Tuning an antibody against ATP synthase subunit delta

The starting design is an antibody Fv that sits against a mostly helical face of ATP synthase subunit delta from Acidobacteriota. Nothing here is measured: structures and effects on binding are all model predictions.

Target sequence: MSRRVARPYAVALFEVTQREGVPALREIEGHLAAVSELFRHAPELLRVFEVPSVAPAAKRELVNTIAGTLSLRPEAQRMLIALEHHIRMRYLDEVVAFFRELVDRKEGIVRGRVEVPSRPDGEQVAALERALAVALGVRIELDVKVREELLAGFIVRVGSRVFDGSLLAQVRRFAASAAGE

Starting design: VH: EVQLQESGPSLVKPSQTLSLTCSVTGDSITSNYWSWIRKFPGNKLEYMGYISYRGNTYYHPSLKSRISITRDTSKNQHYLQLSSVTTEDTATYYCANLFNYYWGEGTLVTVSA VL: DIVLTQSPATLSVTPGDSVSLSCRASQSVELGFHWYQQKSHESPRLLIKYATKLQSGIPSRFSGSGSGTDFTLSINSVETEDFGMYFCQQAYTRPFTFGGGTKLEIK

Backbone model:
Amino acid sequence: MSRRVARPYAVALFEVTQREGVPALREIEGHLAAVSELFRHAPELLRVFEVPSVAPAAKRELVNTIAGTLSLRPEAQRMLIALEHHIRMRYLDEVVAFFRELVDRKEGIVRGRVEVPSRPDGEQVAALERALAVALGVRIELDVKVREELLAGFIVRVGSRVFDGSLLAQVRRFAASAAGE
Amino acid sequence: EVQLQESGPSLVKPSQTLSLTCSVTGDSITSNYWSWIRKFPGNKLEYMGYISYRGNTYYHPSLKSRISITRDTSKNQHYLQLSSVTTEDTATYYCANLFNYYWGEGTLVTVSA
Amino acid sequence: DIVLTQSPATLSVTPGDSVSLSCRASQSVELGFHWYQQKSHESPRLLIKYATKLQSGIPSRFSGSGSGTDFTLSINSVETEDFGMYFCQQAYTRPFTFGGGTKLEIK
């Protein structure tokens, strides 16, 4: 349900900026993600936007202050003003997530998620991404989630597909065999 | 204000690995995209690749088998490694942010036997 | 890869002249296009971002125009500090690429 509310904002922002290319889109994504992170660490700031007794001018001034402090691009600032105007600031996280998906699609990237019992190093993640790219025929970027309740192994999720440790081990053995062990 | 500074050896022998460090001040490397660019003799510029604020990398396809960009968030540094260098890798190496608003001073690396 | 062709390779002018530097892309890069200046022994400096947007701190005598495949950097009334190399870059489609440069030199 929150994606349905967030989608129009993300699409509008994407359409306004896509002609500038992927780096510009990633800059805006990063700016909005920084605001989202600010609200995670200081949730009282987010709640100000939902208090009816706070004047709209005061809410807009808060947006302008955040934008100045974080040196936001004008497009990001205008997005925040739009969310403030429609009393939808609480959906910012979903807007960022959907916007990222749009930019990923423009780059031809498929994002996946790997759940592990302890945080792997970057080379372990890169090796897994390479193996999945060979197996799936697309560029894969993995987000790491640590799940300490996993005693061993790992789970990779790409779209609706799920790979467990034994399945990925088979993919790795195939890739190694093809490279001429 | 954001400042970037490259450091590393200025002379590397063929077949070795070129290793450079970019030190960033005035911004966190977890809040931006950070890239490496090199300038060859004759003024040819090449965009080598970048690392995202989430640690994901992109590499120029011609370098993909030899390049690694990594980071150490506790030191606010990112790193370039280029393996199996030849004299054709002689260049001035710059670190920059992805949007190229900020450039390091550059460091000349000569690959010579 | 998208090839950027800069012309002319060298442009000799007298301070006070107005000049235009050209960069042509082998396919459309929309507005993902930038201009840099590099003086001797300095790092590149961003002048114009996204084809037409003047970077903060850059004098207003610099301007950019174009979209798609044909881009122009204009300098109105060249000053002595403007001599050096000028590079175009596309950052629309990976791999990101640079032009070969135009040298702006004193006549």

Residues are numbered sequentially along each chain. Heavy-chain Leu98 and Phe99 and light-chain Phe96 gather around target Pro23, while heavy-chain Tyr33 rests on target Arg26. Light-chain Leu31 makes a backbone hydrogen bond with target Arg19, and light-chain Glu30, Lys53 and Arg94 form salt bridges with target Arg19, Glu20 and Glu107, respectively. Each mutant is compared with the current lead, which at first is this design.

Problem: What does light-chain Tyr50→Gln do?

Solution: The mutant ranks lower. The tyrosine lies against target Glu20 and Ala24, and with glutamine the model cannot place the antibody reliably. The ring's broad surface may help seat this version of the design.

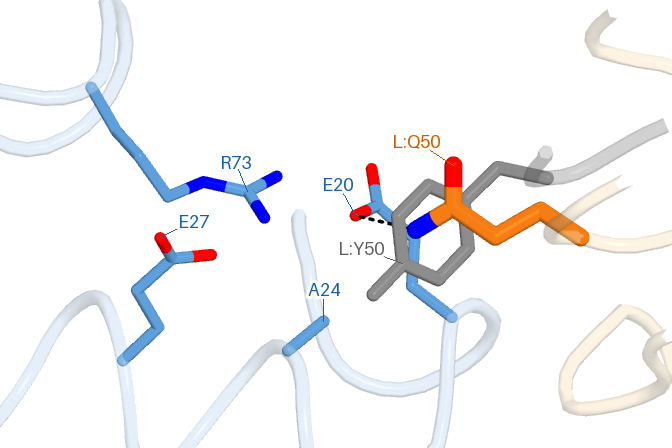
Light-chain Tyr50→Gln, with the old side chain gray, the new one orange, and target Glu20, Ala24, Glu27 and Arg73 blue. Here and below, any dashes link polar atoms that lie close in one sampled model; the text goes by what most predictions agree on, which may be fewer bonds.

Problem: How does light-chain Tyr50→Asp fare?

Solution: It ranks far lower, with no dependable binding arrangement. Aspartate gives up the ring and would bring a negative charge near target Glu20 and Glu27, so repulsion may add to the cost.

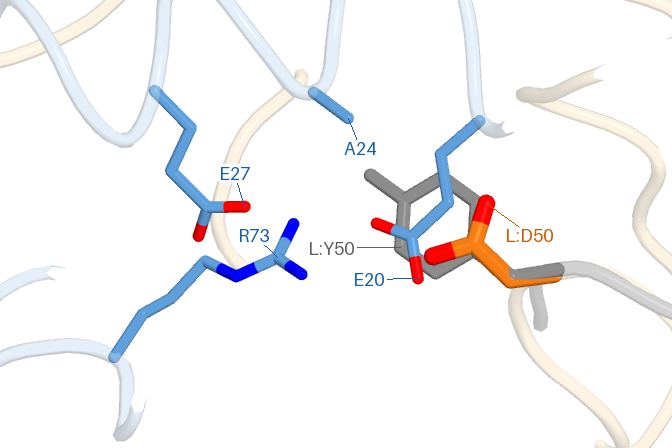
Light-chain Tyr50→Asp, overlaid on the earlier pose, with target Glu20, Ala24, Glu27 and Arg73.

Problem: What comes of light-chain Leu31→Ile?

Solution: The ranking hardly moves, and the starting design remains the current lead. Both isomers touch target Arg19 and Glu20 and make the same backbone hydrogen bond to that arginine.

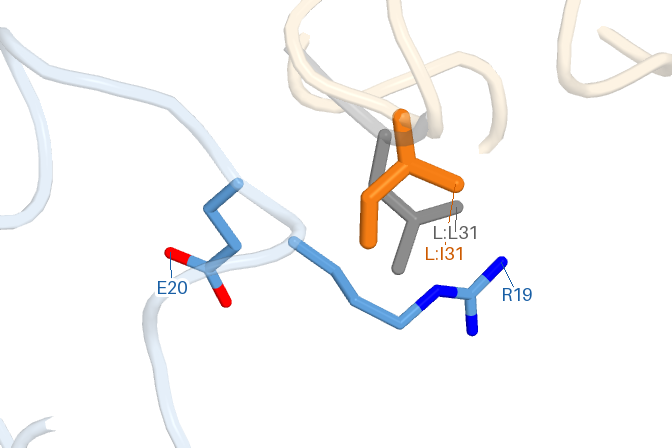
Light-chain Leu31→Ile beside target Arg19 and Glu20.

Problem: What happens with light-chain Arg94→His?

Solution: This mutant ranks higher and becomes the current lead. Arginine forms a salt bridge with target Glu107 but also sits near the positive target Arg139. Histidine lies against that glutamate and hydrogen-bonds to it, and heavy-chain Tyr50 gains a bond to it too. A mostly neutral ring probably keeps a good partner while easing repulsion.

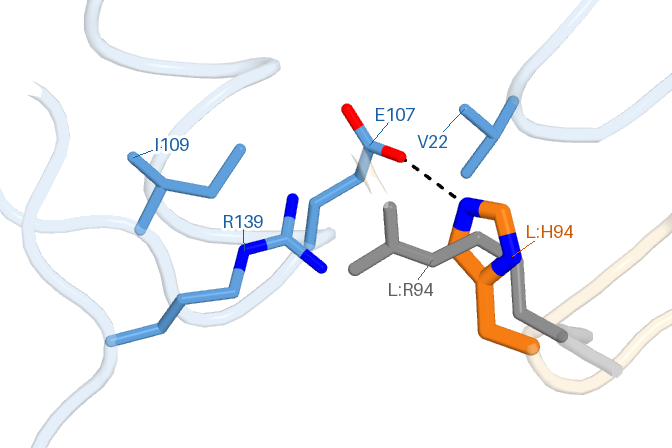
Light-chain Arg94→His with target Val22, Glu107, Ile109 and Arg139.

Problem: What does light-chain Tyr50→Gln do on this background?

Solution: Now it ranks higher, and the mutation is kept. Tyrosine here touches target Glu20 and Ala24 and hydrogen-bonds to target Arg73, whereas glutamine retains only the Glu20 contact. Elsewhere, light-chain Tyr92 and Phe96 lose contacts along target Gly21 to Pro23, while heavy-chain Tyr50 and Leu98 reach target Arg26 and heavy-chain Tyr58 reaches target Ile109. This shift toward the heavy chain may explain why the same mutation has a different effect.

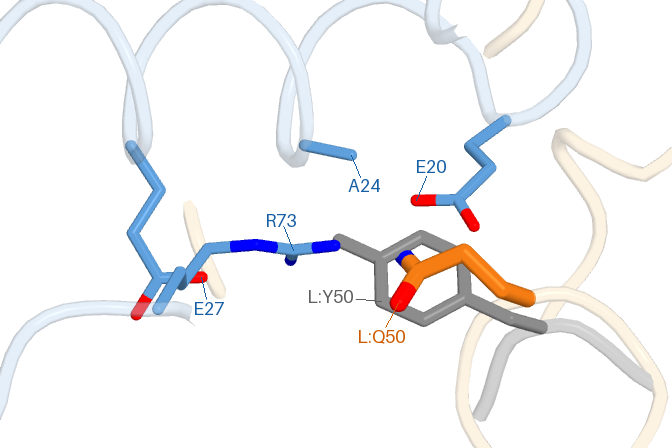
Light-chain Tyr50→Gln with target Glu20, Ala24, Glu27 and Arg73.

Problem: How do heavy-chain Arg54→Asn and light-chain Ala91→Phe fare together?

Solution: The pair ranks far lower. Asparagine removes a positive charge near target Arg100, but also most of the packing there. Phenylalanine preserves alanine's backbone bond to target Val22 and its contact with target Pro23. This mutant alone cannot show which mutation is responsible.

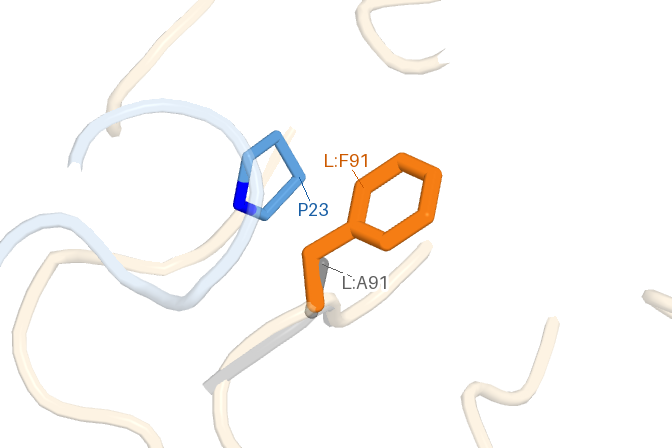
Light-chain Ala91→Phe beside target Pro23.

Problem: What about light-chain Ala91→Phe alone?

Solution: It ranks lower, by less than the pair. Its contacts with target Val22 and Pro23 persist, while heavy-chain Tyr53 shifts its packing from target Glu29 to Gly30. The contacts offer no clear cause, though the added bulk may nudge the antibody.

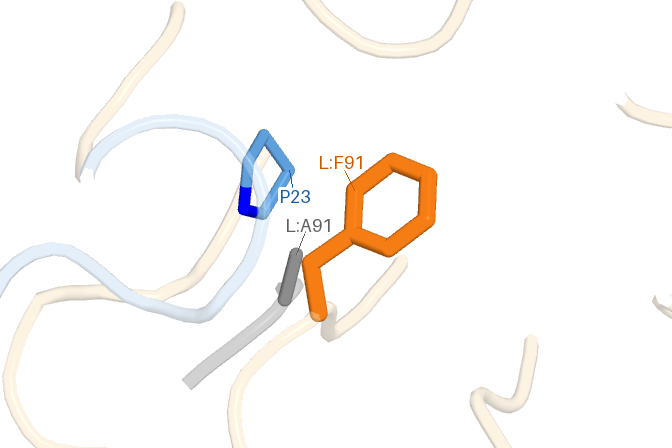
Light-chain Ala91→Phe as a single mutation, with target Pro23.

Problem: What follows from heavy-chain Tyr50→Glu?

Solution: The design ranks far lower. Tyrosine hydrogen-bonds to both target Arg26 and Glu107, and without it the predicted complex becomes uncertain. A neutral hydroxyl can serve partners of either charge, whereas glutamate would probably repel the acidic one.

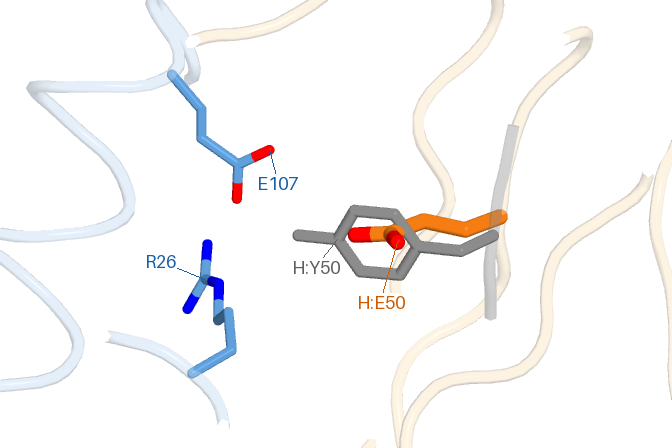
Heavy-chain Tyr50→Glu, overlaid on the earlier pose, with target Arg26 and Glu107.

Problem: Where does light-chain Ala91→Tyr rank?

Solution: Far lower than the current lead. Tyrosine keeps the contacts with target Val22 and Pro23 and adds target Gly21, but neighbouring light-chain Tyr92 loses its backbone hydrogen bond to target Lys106. As with phenylalanine, a large ring seems to disturb the surrounding fit.

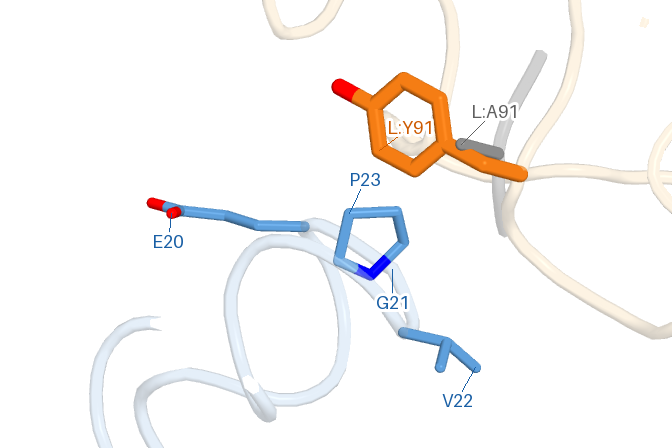
Light-chain Ala91→Tyr with target Glu20, Gly21, Val22 and Pro23.

Problem: What is the effect of light-chain Leu31→Phe?

Solution: This mutant ranks far lower, and its placement is unreliable. Leucine holds target Arg19 through both packing and a backbone hydrogen bond. The larger, rigid ring may keep the two backbones from meeting.

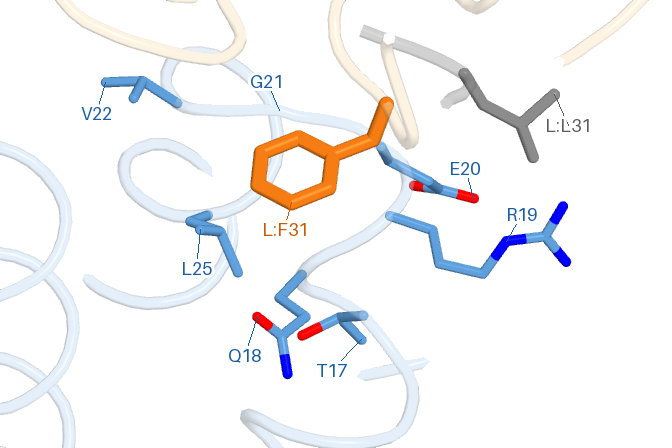
Light-chain Leu31→Phe, overlaid on the earlier pose, with target Gln18, Arg19 and Glu20.

Problem: How does the design respond to light-chain Gly32→Tyr?

Solution: It ranks far lower, with no convincing docked structure. Glycine also bonds to the backbone of target Arg19, and its lack of a side chain probably permits that close approach.

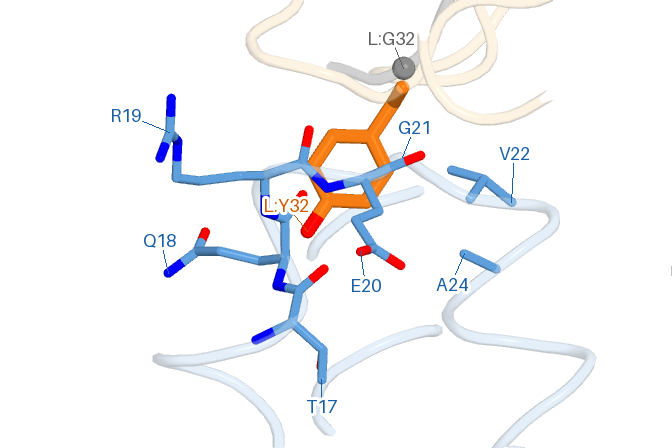
Light-chain Gly32→Tyr, overlaid on the earlier pose, with target Arg19, Glu20 and Gly21.

Problem: And light-chain Gly32→Leu?

Solution: Leucine ranks far lower too, and the model again cannot settle on an arrangement. That aromatic and aliphatic side chains fare alike suggests a shortage of room beside the backbone bond to target Arg19.

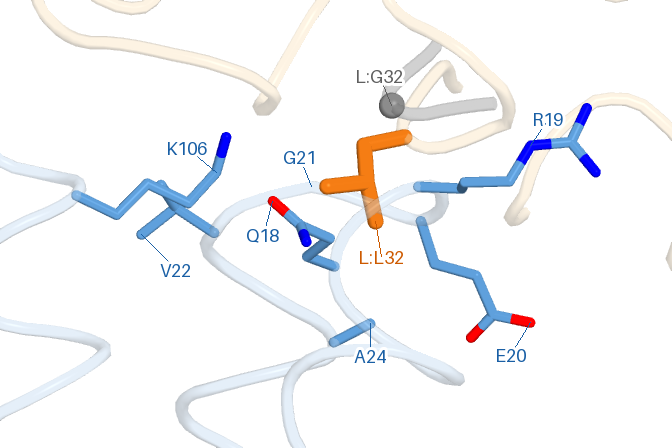
Light-chain Gly32→Leu, overlaid on the earlier pose, with target Arg19, Glu20 and Gly21.

Problem: What does heavy-chain Tyr33→Arg bring?

Solution: The result ranks far lower. Tyrosine lies along target Arg26, hydrogen-bonds to its backbone and also bonds to target Glu29. Arginine keeps the packing, loses both bonds and sets two positive charges side by side. Heavy-chain Tyr50 also loses its bond to target Arg26. New contacts, including heavy-chain Asn56 with target Glu141, apparently do not compensate.

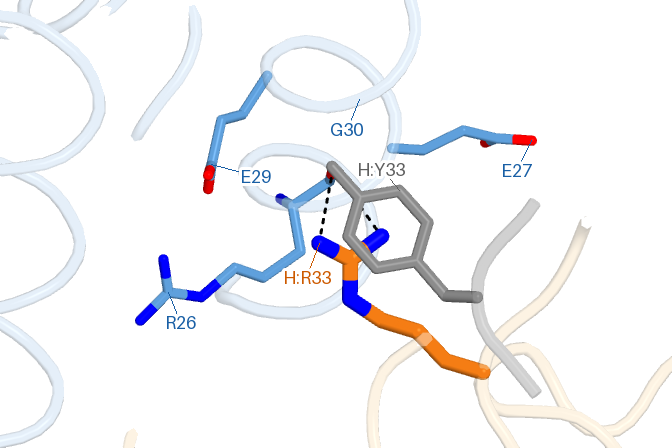
Heavy-chain Tyr33→Arg with target Arg26, Glu27, Glu29 and Gly30.

Problem: How do heavy-chain Arg54→Asn and light-chain Leu31→Ile fare together?

Solution: The pair ranks higher, and both join the current lead. Asparagine only grazes target Arg100, removing the like-charge pairing. Isoleucine maintains the hold on target Arg19 and adds contact with target Glu20, which leucine lacks in this background. Heavy-chain Tyr53 and Tyr58 gain packing with target Gly30 and Asp104, respectively. Less repulsion and closer packing could both contribute, but neither mutation is tested alone on this background.

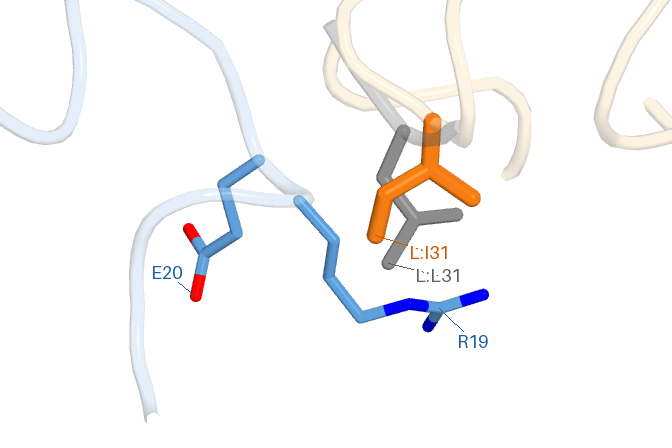
Light-chain Leu31→Ile beside target Arg19 and Glu20.

Problem: What happens with light-chain His94→Glu?

Solution: It ranks far lower and yields no trustworthy complex. Histidine touches and hydrogen-bonds to target Glu107, so the mutation would put acid against acid, a likely source of repulsion.

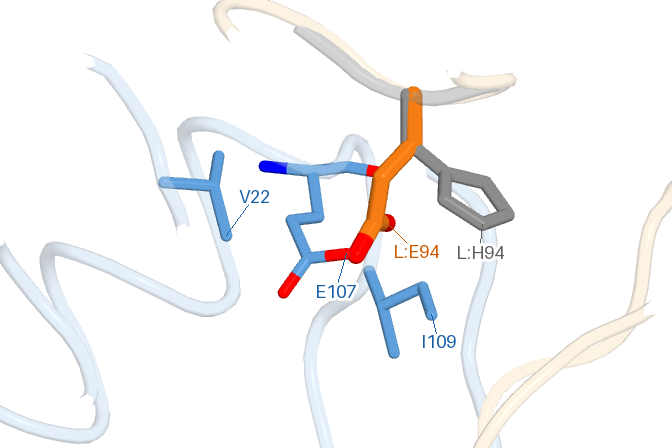
Light-chain His94→Glu, overlaid on the earlier pose, with target Val22, Glu107 and Ile109.

Problem: What comes of heavy-chain Tyr59→Pro?

Solution: The mutant ranks about level and is not kept. Tyrosine has no consistent contact with the target, and proline only brushes target Arg139. A new salt bridge between heavy-chain Lys64 and target Glu129 brings no evident advantage.

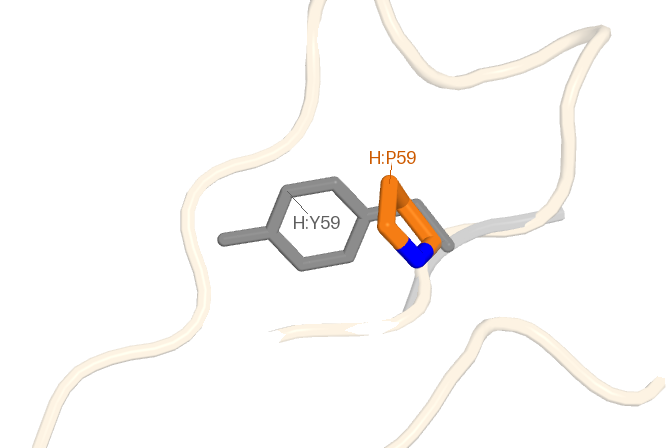
Heavy-chain Tyr59→Pro, with no target residue near enough to draw.

The best design carries heavy-chain Arg54→Asn and light-chain Leu31→Ile, Tyr50→Gln and Arg94→His. It ranks far higher than the start, and its interface is predicted with confidence.

Final design: VH: EVQLQESGPSLVKPSQTLSLTCSVTGDSITSNYWSWIRKFPGNKLEYMGYISYNGNTYYHPSLKSRISITRDTSKNQHYLQLSSVTTEDTATYYCANLFNYYWGEGTLVTVSA VL: DIVLTQSPATLSVTPGDSVSLSCRASQSVEIGFHWYQQKSHESPRLLIKQATKLQSGIPSRFSGSGSGTDFTLSINSVETEDFGMYFCQQAYTHPFTFGGGTKLEIK

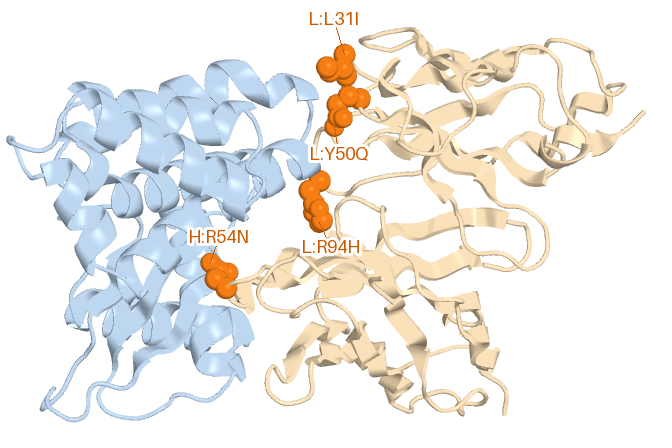
The final complex, with the target pale blue, the antibody pale orange and the side chains that differ from the start as orange spheres.

Along target Arg19 to Pro23, the predictions favor a close backbone fit: glycine at light-chain 32, a small alanine at light-chain 91, and isoleucine or leucine at light-chain 31. Heavy-chain Leu98 and Phe99 supply hydrophobic cover for target Pro23, though neither is varied here.

Around target Arg26 and Glu107, they favor neutral rings that both pack and hydrogen-bond: tyrosine at heavy-chain 33 and 50, and histidine at light-chain 94. The unchanged heavy-chain Tyr53 and Tyr58 extend that network. Glutamine at light-chain 50 and asparagine at heavy-chain 54 appear in both higher- and lower-ranking mutants, so they are best judged alongside the rest of the design.

For predicted binding, the things to avoid are extra bulk where the backbones meet and charges that match their neighbours, particularly acids beside target Glu20 or Glu107 and arginine beside target Arg26.